Redesigning an antibody Fv against a bacterial stress response protein

The starting design is an antibody Fv that sits with both its heavy and light chains against a stress response protein from Enterobacteriaceae, gathered around a short helix and the loops near it.

Target sequence: MQKKMTVDFANTMHDGASVSLRGNLISHKGEDRYVFRDKSGEINVVIPAAVFDGREVQPDQMINISGSLDKKSAPAVVRVTHLQK

Starting design: VH: DVQLQESGPSLVKPSQTLSLTCSVTGDEDSDDAWSWIRKFPGNRLEYMGYVESDGEANYNPSLKSRISITRDTSKNQYYLDLNSVTTEDTATYYCANFSLQYWGQGTLVTVSA VL: DIVLTQSPATLSVTPGNSVSLSCRASQSISDRLHWYQQKSHESPRLLIKYANRLESGIPSRFSGSGSGTDFTLSINSVETEDFGMYFCQQRYNPPLTFGGGTKLEIK

Predicted starting complex, target first:
Amino acid sequence: MQKKMTVDFANTMHDGASVSLRGNLISHKGEDRYVFRDKSGEINVVIPAAVFDGREVQPDQMINISGSLDKKSAPAVVRVTHLQK
Amino acid sequence: DVQLQESGPSLVKPSQTLSLTCSVTGDEDSDDAWSWIRKFPGNRLEYMGYVESDGEANYNPSLKSRISITRDTSKNQYYLDLNSVTTEDTATYYCANFSLQYWGQGTLVTVSA
Amino acid sequence: DIVLTQSPATLSVTPGNSVSLSCRASQSISDRLHWYQQKSHESPRLLIKYANRLESGIPSRFSGSGSGTDFTLSINSVETEDFGMYFCQQRYNPPLTFGGGTKLEIK
């Protein structure tokens, strides 16, 4: 089972760290970039269309995402590889 | 609403192990990590380390192998053990969640012969 | 370790005036800087996350700015309840270090 963590915890991890989060997509920044939020904070995420796999996600829907932290980009992002409603 | 309370001895002799418990009540986030922080005389804060929801811990290198942070999820309790203390470990000890949004009241621990 | 240098060490102000507190990091920490207030006989209180994100319940006279290495906490029209210690903390890489603090006191 994937270990869940808070957004704030993910924000402190090293580049390349595996992250697993539960929260909401609250903003679309354009292309495949979004802002993801939980009770602890907000983090930028990249979610390719293939990861959505035709599903629609509303801002009030709690979702689980997992992927890797990329601190080399500006701003730093989670590159999402799995999304579950 | 989350409440945290530190408990343990207020006086410890040099070379002994300082052991503290953080008891957490209320609506905590089970995915959070939990921190220990101390404030020295003179208002210097030191982040000591944290323990994750799965029990994995991360420690400030300044404490080397003297520190252990553990948890008991069934009791909602978090523990600090600091080995081989000296008078330089005299401080007010706080537990907090990882984001430092929720803090205990703090407990002063004096290390004195 | 990432070192945070807060200045000034002590800041005296008459209530009603505005102040700015500085925190400088020894390397870039992006926006991963949080601010805390600690009044006498109280535990620290989170004020601002991520350089400029005001925590819920904190008065709007508090604000933060900066990115990279230079950060500022501003208090517009200081009130008597604002006196105490202010700490910055970097959360970019462990260990999650604090600055040395600024004491805000009545002039």

Binder residues carry H: for the heavy chain or L: for the light chain, and target residues have no prefix. Numbering runs sequentially along each chain, not by an antibody scheme. All structures and changes in binding here are computed, not measured.

On the target helix, H:F98 in CDR-H3 lies across D8, F9 and T12, and H:Y50 also leans on F9. L:R91 in CDR-L3 forms a salt bridge with D8, while L:R32 and L:Y50 hydrogen-bond to N11. Farther out, the acidic H:E52, H:D54 and H:E56 pair with K3, and L:Y92 and L:N93 hold K71.

Round 1 makes H:F98->W and L:N93->D, and this variant, scored against the target, shows a predicted loss in affinity. The tryptophan covers D8, F9 and T12 as the phenylalanine did, but neighbouring H:S99 loses its packing against D8. The aspartate drops the asparagine's hydrogen bond to K71 and forms no salt bridge in its place. Either the bulkier ring or the lost bond could be responsible, and the starting design stays.

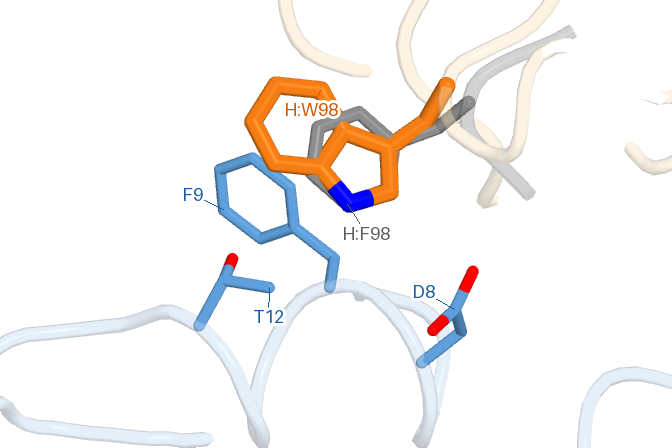
H:F98->W beside D8, F9 and T12, with the old side chain gray, the new one orange and target residues blue. Only one of the repeated predictions is pictured each time, with dashes for its possible hydrogen bonds; the discussion ignores those that don't recur across predictions.

Round 2 makes H:A33->I and L:R53->K, and in the model this looks like a better binder than the starting design. In CDR-H1, the alanine only grazed F9, whereas isoleucine reaches far enough to rest against the ring. In CDR-L2, the lysine gives up the arginine's salt bridge to E42, and elsewhere H:D31 and H:D32 come away from K4, M5 and T6. Covering the hydrophobic F9 plausibly outweighs these losses, though neither mutation is tested alone. Both are carried forward.

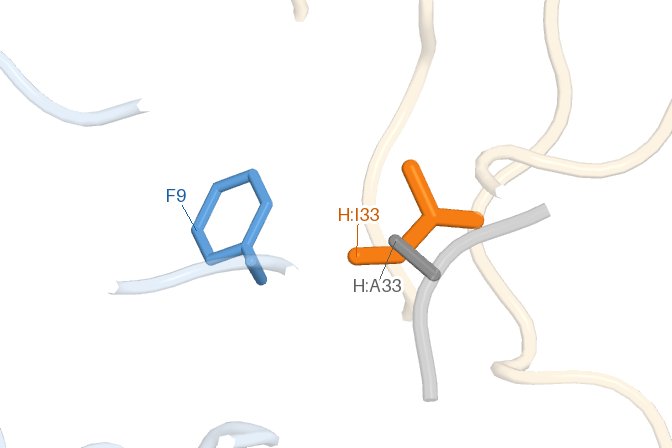
H:A33->I beside F9 of the target.

Round 3 makes H:F98->V and H:S99->E, and there is reason to expect much weaker binding. The variant cannot be placed reliably on the target, so only the old contacts offer clues. Valine removes the ring that covered F9 and T12, and glutamate puts a negative charge where serine skimmed the acidic D8. Both could hurt, and neither is kept.

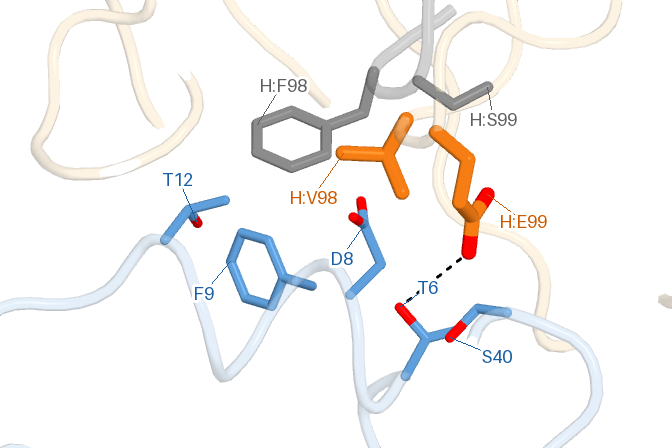
H:F98->V and H:S99->E with target residues T6, D8, F9, T12 and S40.

Round 4 makes L:Y50->R, which ranks about level with the best design so far for predicted binding. This CDR-L2 tyrosine hydrogen-bonded to D8 and N11. The arginine finds no lasting partner, and L:R32 loses its own bond to N11. These polar contacts seem to add little, perhaps because water can satisfy the same groups. The tyrosine stays.

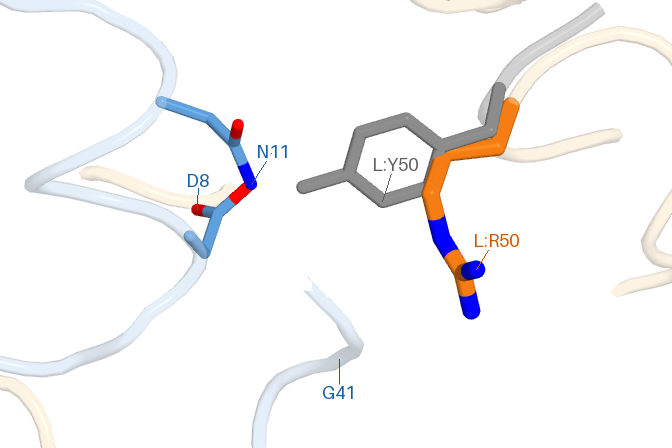
L:Y50->R with target residues D8, N11 and G41.

Round 5 makes H:E52->V and L:R91->Q, and between this variant and the best design so far, the latter is by far the better predicted binder. H:E52 paired with K3 and touched F9, while L:R91 paired with D8. Neither neutral replacement can form a salt bridge, and the model finds no dependable arrangement for the complex. Lost charge pairing is a likely cause, though the two sites cannot be separated here. Both mutations are dropped.

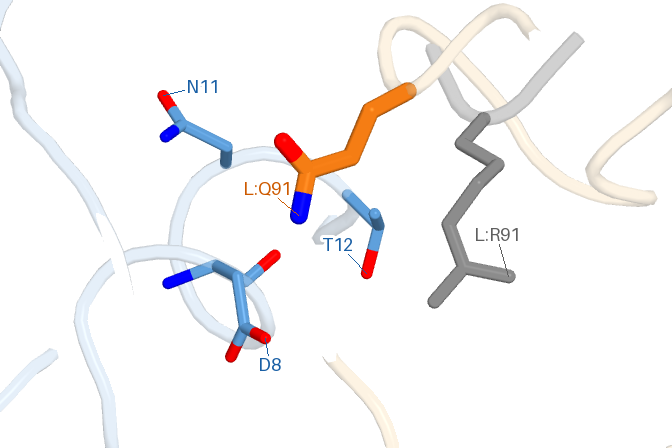
L:R91->Q with target residues D8, N11 and T12.

Round 6 tries H:S99->K, and were the binder to take it on, the expected result would be a loss of binding. Lysine makes fuller contact with D8 than serine did, yet forms no salt bridge, and L:Y50 loses its hydrogen bond to N11. Drawing a charged group out of water without pairing it is costly, which may be the trouble here. The serine stays.

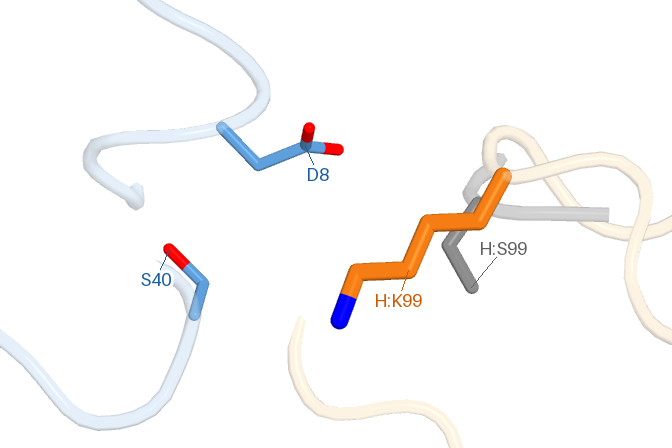
H:S99->K with target residues D8 and S40.

Round 7 makes L:R91->I alone, and scoring it against the target gives a large predicted loss in affinity. Isoleucine cannot replace the arginine's salt bridge to D8, and no trustworthy bound structure emerges. Since H:E52 is intact this time, replacing the arginine is evidently enough to unsettle the modelled interface. The mutation is discarded.

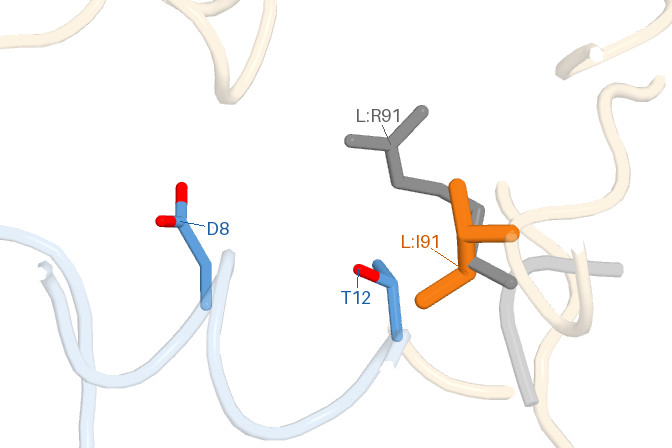
L:R91->I with target residues D8 and T12.

Round 8 makes L:Y50->K and L:Y92->S, and the modelled variant looks like a worse binder than the best design so far. The lysine leaves D8 and N11 and only brushes G41 and E42. The serine keeps the hydrogen bond to K71, which comes from the binder's backbone, but L:N93 loses its bond to that residue. L:R32 also shifts its bonding from N11 to D8. Since round 4 tolerated a positive residue in place of L:Y50, a looser hold on K71 is a reasonable but unproven explanation. Neither mutation is kept.

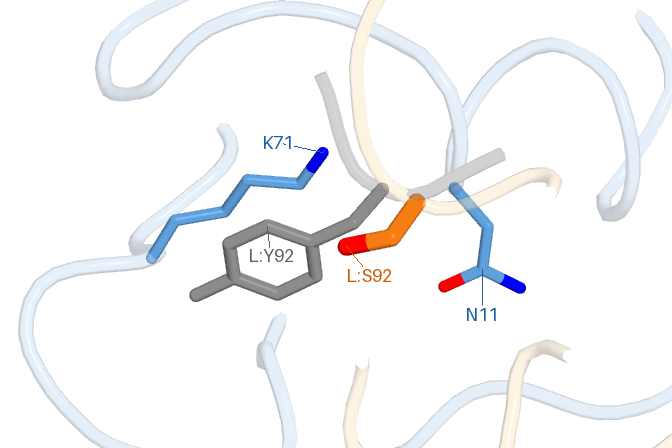
L:Y92->S with target residues N11 and K71.

Round 9 makes L:Y50->F and L:Y92->R, which together are expected to make binding much weaker. Lacking the hydroxyl, phenylalanine loses the hydrogen bonds to D8 and N11 and just reaches S40. The arginine keeps the backbone hydrogen bond and adds one to the backbone of K71, but brings its positive charge close to that lysine. Repulsion may outweigh the added bond, although the phenylalanine could share the blame. Both tyrosines stay.

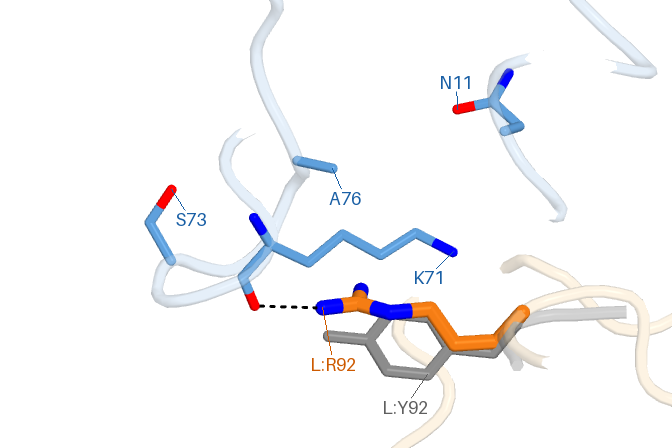
L:Y92->R with target residues N11, K71, S73 and A76.

Round 10 makes H:F98->T, which ranks below the best design so far for predicted binding. Threonine still meets F9 but no longer reaches T12, which L:R91 now touches. The salt bridge from H:D54 to K3 and the hydrogen bond from L:Y50 to N11 also go. A small side chain apparently cannot span the helix face as the ring does, and the phenylalanine is retained.

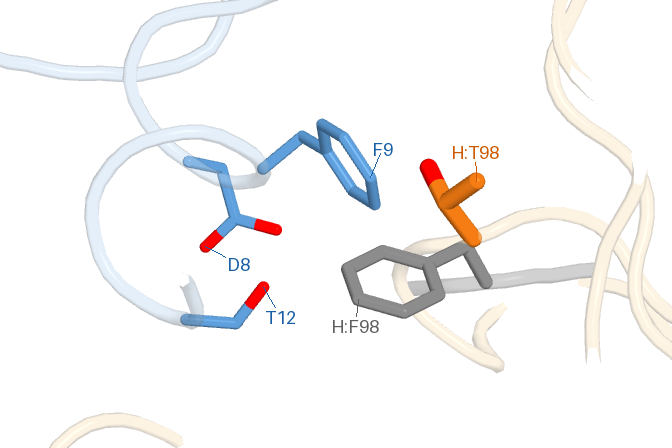
H:F98->T with target residues D8, F9 and T12.

Round 11 makes L:R91->Y, and of the variant and the best design so far, the model strongly prefers the latter as a binder. Tyrosine is large and can donate a hydrogen bond, but it has no positive charge for D8, and the variant has no convincing position on the target. With glutamine and isoleucine faring similarly, the arginine's combination of charge and reach appears to be what matters. It stays.

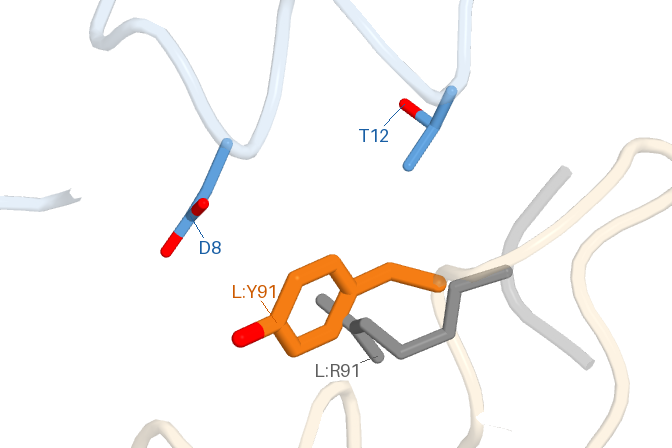
L:R91->Y with target residues D8 and T12.

Round 12 tries L:Y50->H, and adopting it would leave predicted binding about unchanged. Histidine makes only glancing contact with D8, in place of the tyrosine's hydrogen bonds to D8 and N11. There may be some compensation, as L:R32 trades its bond to N11 for a salt bridge with D8 and L:Y92 settles against K71. As in round 4, the tyrosine's bonds seem dispensable, but with no gain the mutation is not kept.

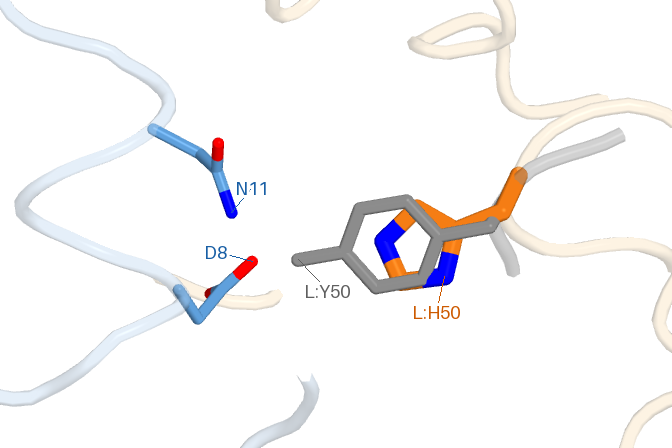
L:Y50->H with target residues D8 and N11.

Round 13 makes L:R32->I and L:P94->L, and the variant scores a predicted gain in affinity. In CDR-L1, isoleucine stays against N11 without the arginine's hydrogen bond. In CDR-L3, leucine lies against T12, whereas proline touched the target's H14. L:Y50 gives up its bonds to D8 and N11 to bond with the backbone of S40 and rest on G41, and L:Y92 closes against K71. Better nonpolar fit along the helix may explain the gain, but the credit belongs to the pair. Both are carried forward.

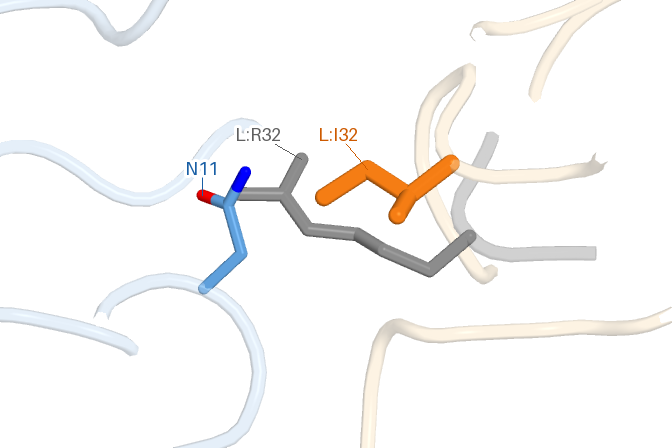
L:R32->I beside N11 of the target.

Round 14 makes L:S30->D, and in the model this looks like a better binder than the best design so far. The CDR-L1 serine scarcely reached A74 and P75. Aspartate fits against P75 and hydrogen-bonds to the backbone of A76. A carboxylate is a good acceptor for an exposed backbone NH, so it probably secures this target loop. The gain comes even though H:D31 now sits near the like-charged D8. The mutation is carried forward.

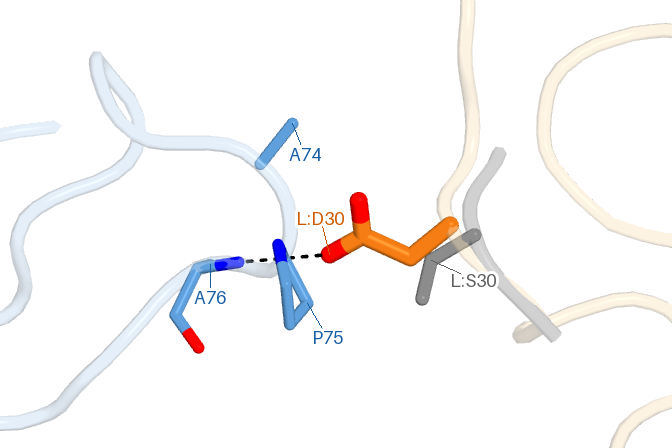
L:S30->D with target residues A74, P75 and A76.

Round 15 makes H:I33->F and L:D30->A, and there is reason to expect far weaker binding. Phenylalanine contacts F9 as isoleucine did, while alanine loses both P75 and the bond to A76, keeping only a faint touch on A74. The hydrogen bond to the backbone of S40 passes from L:Y50 to L:K49. Releasing the loop probably contributes, given round 14, but the larger ring may also fit less well. Both mutations are dropped.

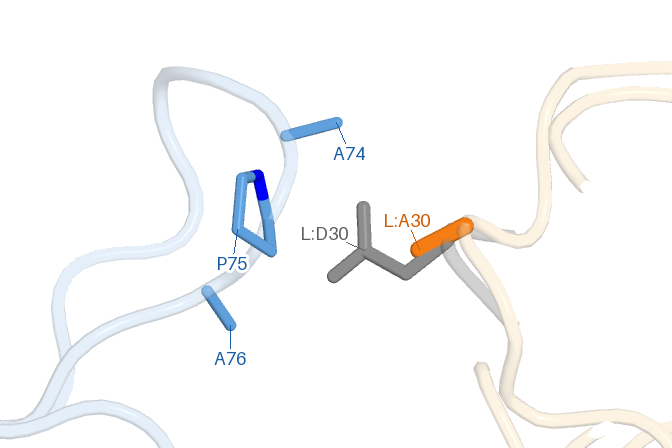
L:D30->A with target residues A74, P75 and A76.

Round 16 makes H:F98->V alone, and it ranks far below the best design so far for predicted binding. The ring spanned D8, F9 and T12, and with valine the complex cannot be modelled reliably. Valine is therefore damaging even without the glutamate of round 3, which suggests that hydrophobicity without reach is not enough. The contacts do not explain why the similarly sized threonine cost less on an earlier design. The phenylalanine stays.

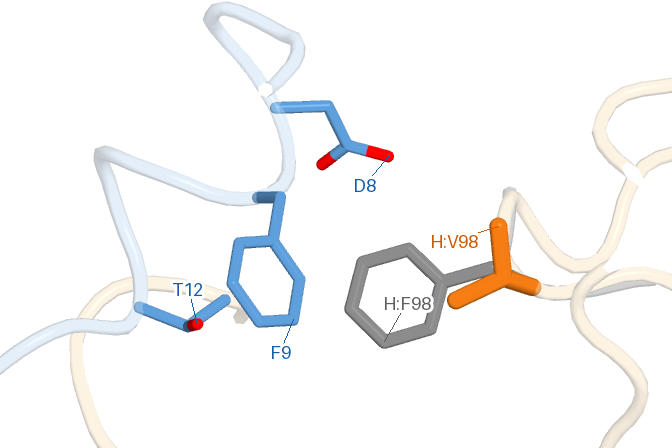
H:F98->V laid onto the earlier design's pose, with target residues D8, F9 and T12.

Round 17 makes L:D30->L and L:L96->H, and of the two designs, the best design so far is much the better predicted binder. The new leucine touches K71, S73, A74 and A76, but loses P75 and the backbone hydrogen bond. The histidine presses against T12, which L:L96 hardly reached, and L:Y50 returns from S40 and G41 to D8 and N11. Broader contact evidently does not guarantee a better fit. The missing bond or the burial of a polar histidine could be responsible, and neither mutation is kept.

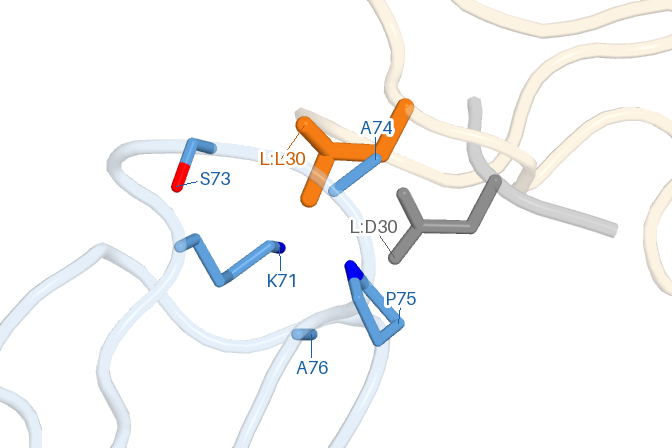
L:D30->L with target residues K71, S73, A74, P75 and A76.

The best design overall is the one from round 14, carrying H:A33->I, L:S30->D, L:R32->I, L:R53->K and L:P94->L. It is predicted to bind far better than the starting design, and its interface is modelled with confidence.

Final design: VH: DVQLQESGPSLVKPSQTLSLTCSVTGDEDSDDIWSWIRKFPGNRLEYMGYVESDGEANYNPSLKSRISITRDTSKNQYYLDLNSVTTEDTATYYCANFSLQYWGQGTLVTVSA VL: DIVLTQSPATLSVTPGNSVSLSCRASQSIDDILHWYQQKSHESPRLLIKYANKLESGIPSRFSGSGSGTDFTLSINSVETEDFGMYFCQQRYNLPLTFGGGTKLEIK

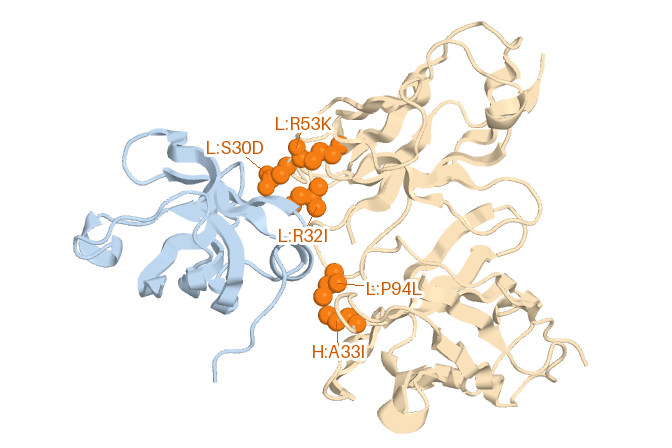
The whole final complex, with the target pale blue, the binder pale orange and side chains that differ from the start as orange spheres.

The predictions favor a binder anchored on the target helix by phenylalanine at H:98, spanning D8, F9 and T12, and arginine at L:91, pairing with D8. Around these they favor medium-sized aliphatic side chains: isoleucine at H:33 against F9, isoleucine at L:32 against N11 and leucine at L:94 against T12, although each arrived with a second mutation. At the edge, aspartate at L:30 has direct support as a partner for P75 and the backbone of A76. The favored design also keeps H:E52 and H:D54 facing K3, and L:Y92 and L:N93 holding K71, while L:50 appears more tolerant, accepting arginine or histidine.

The predictions argue against small side chains at H:98, uncharged ones at L:91 and lysine at H:99. Less certainly, because the evidence comes from paired mutations, they disfavor an acid at H:99 beside D8, a positive charge at L:92 beside K71, and nonpolar side chains at L:30 that cannot hydrogen-bond to the target loop.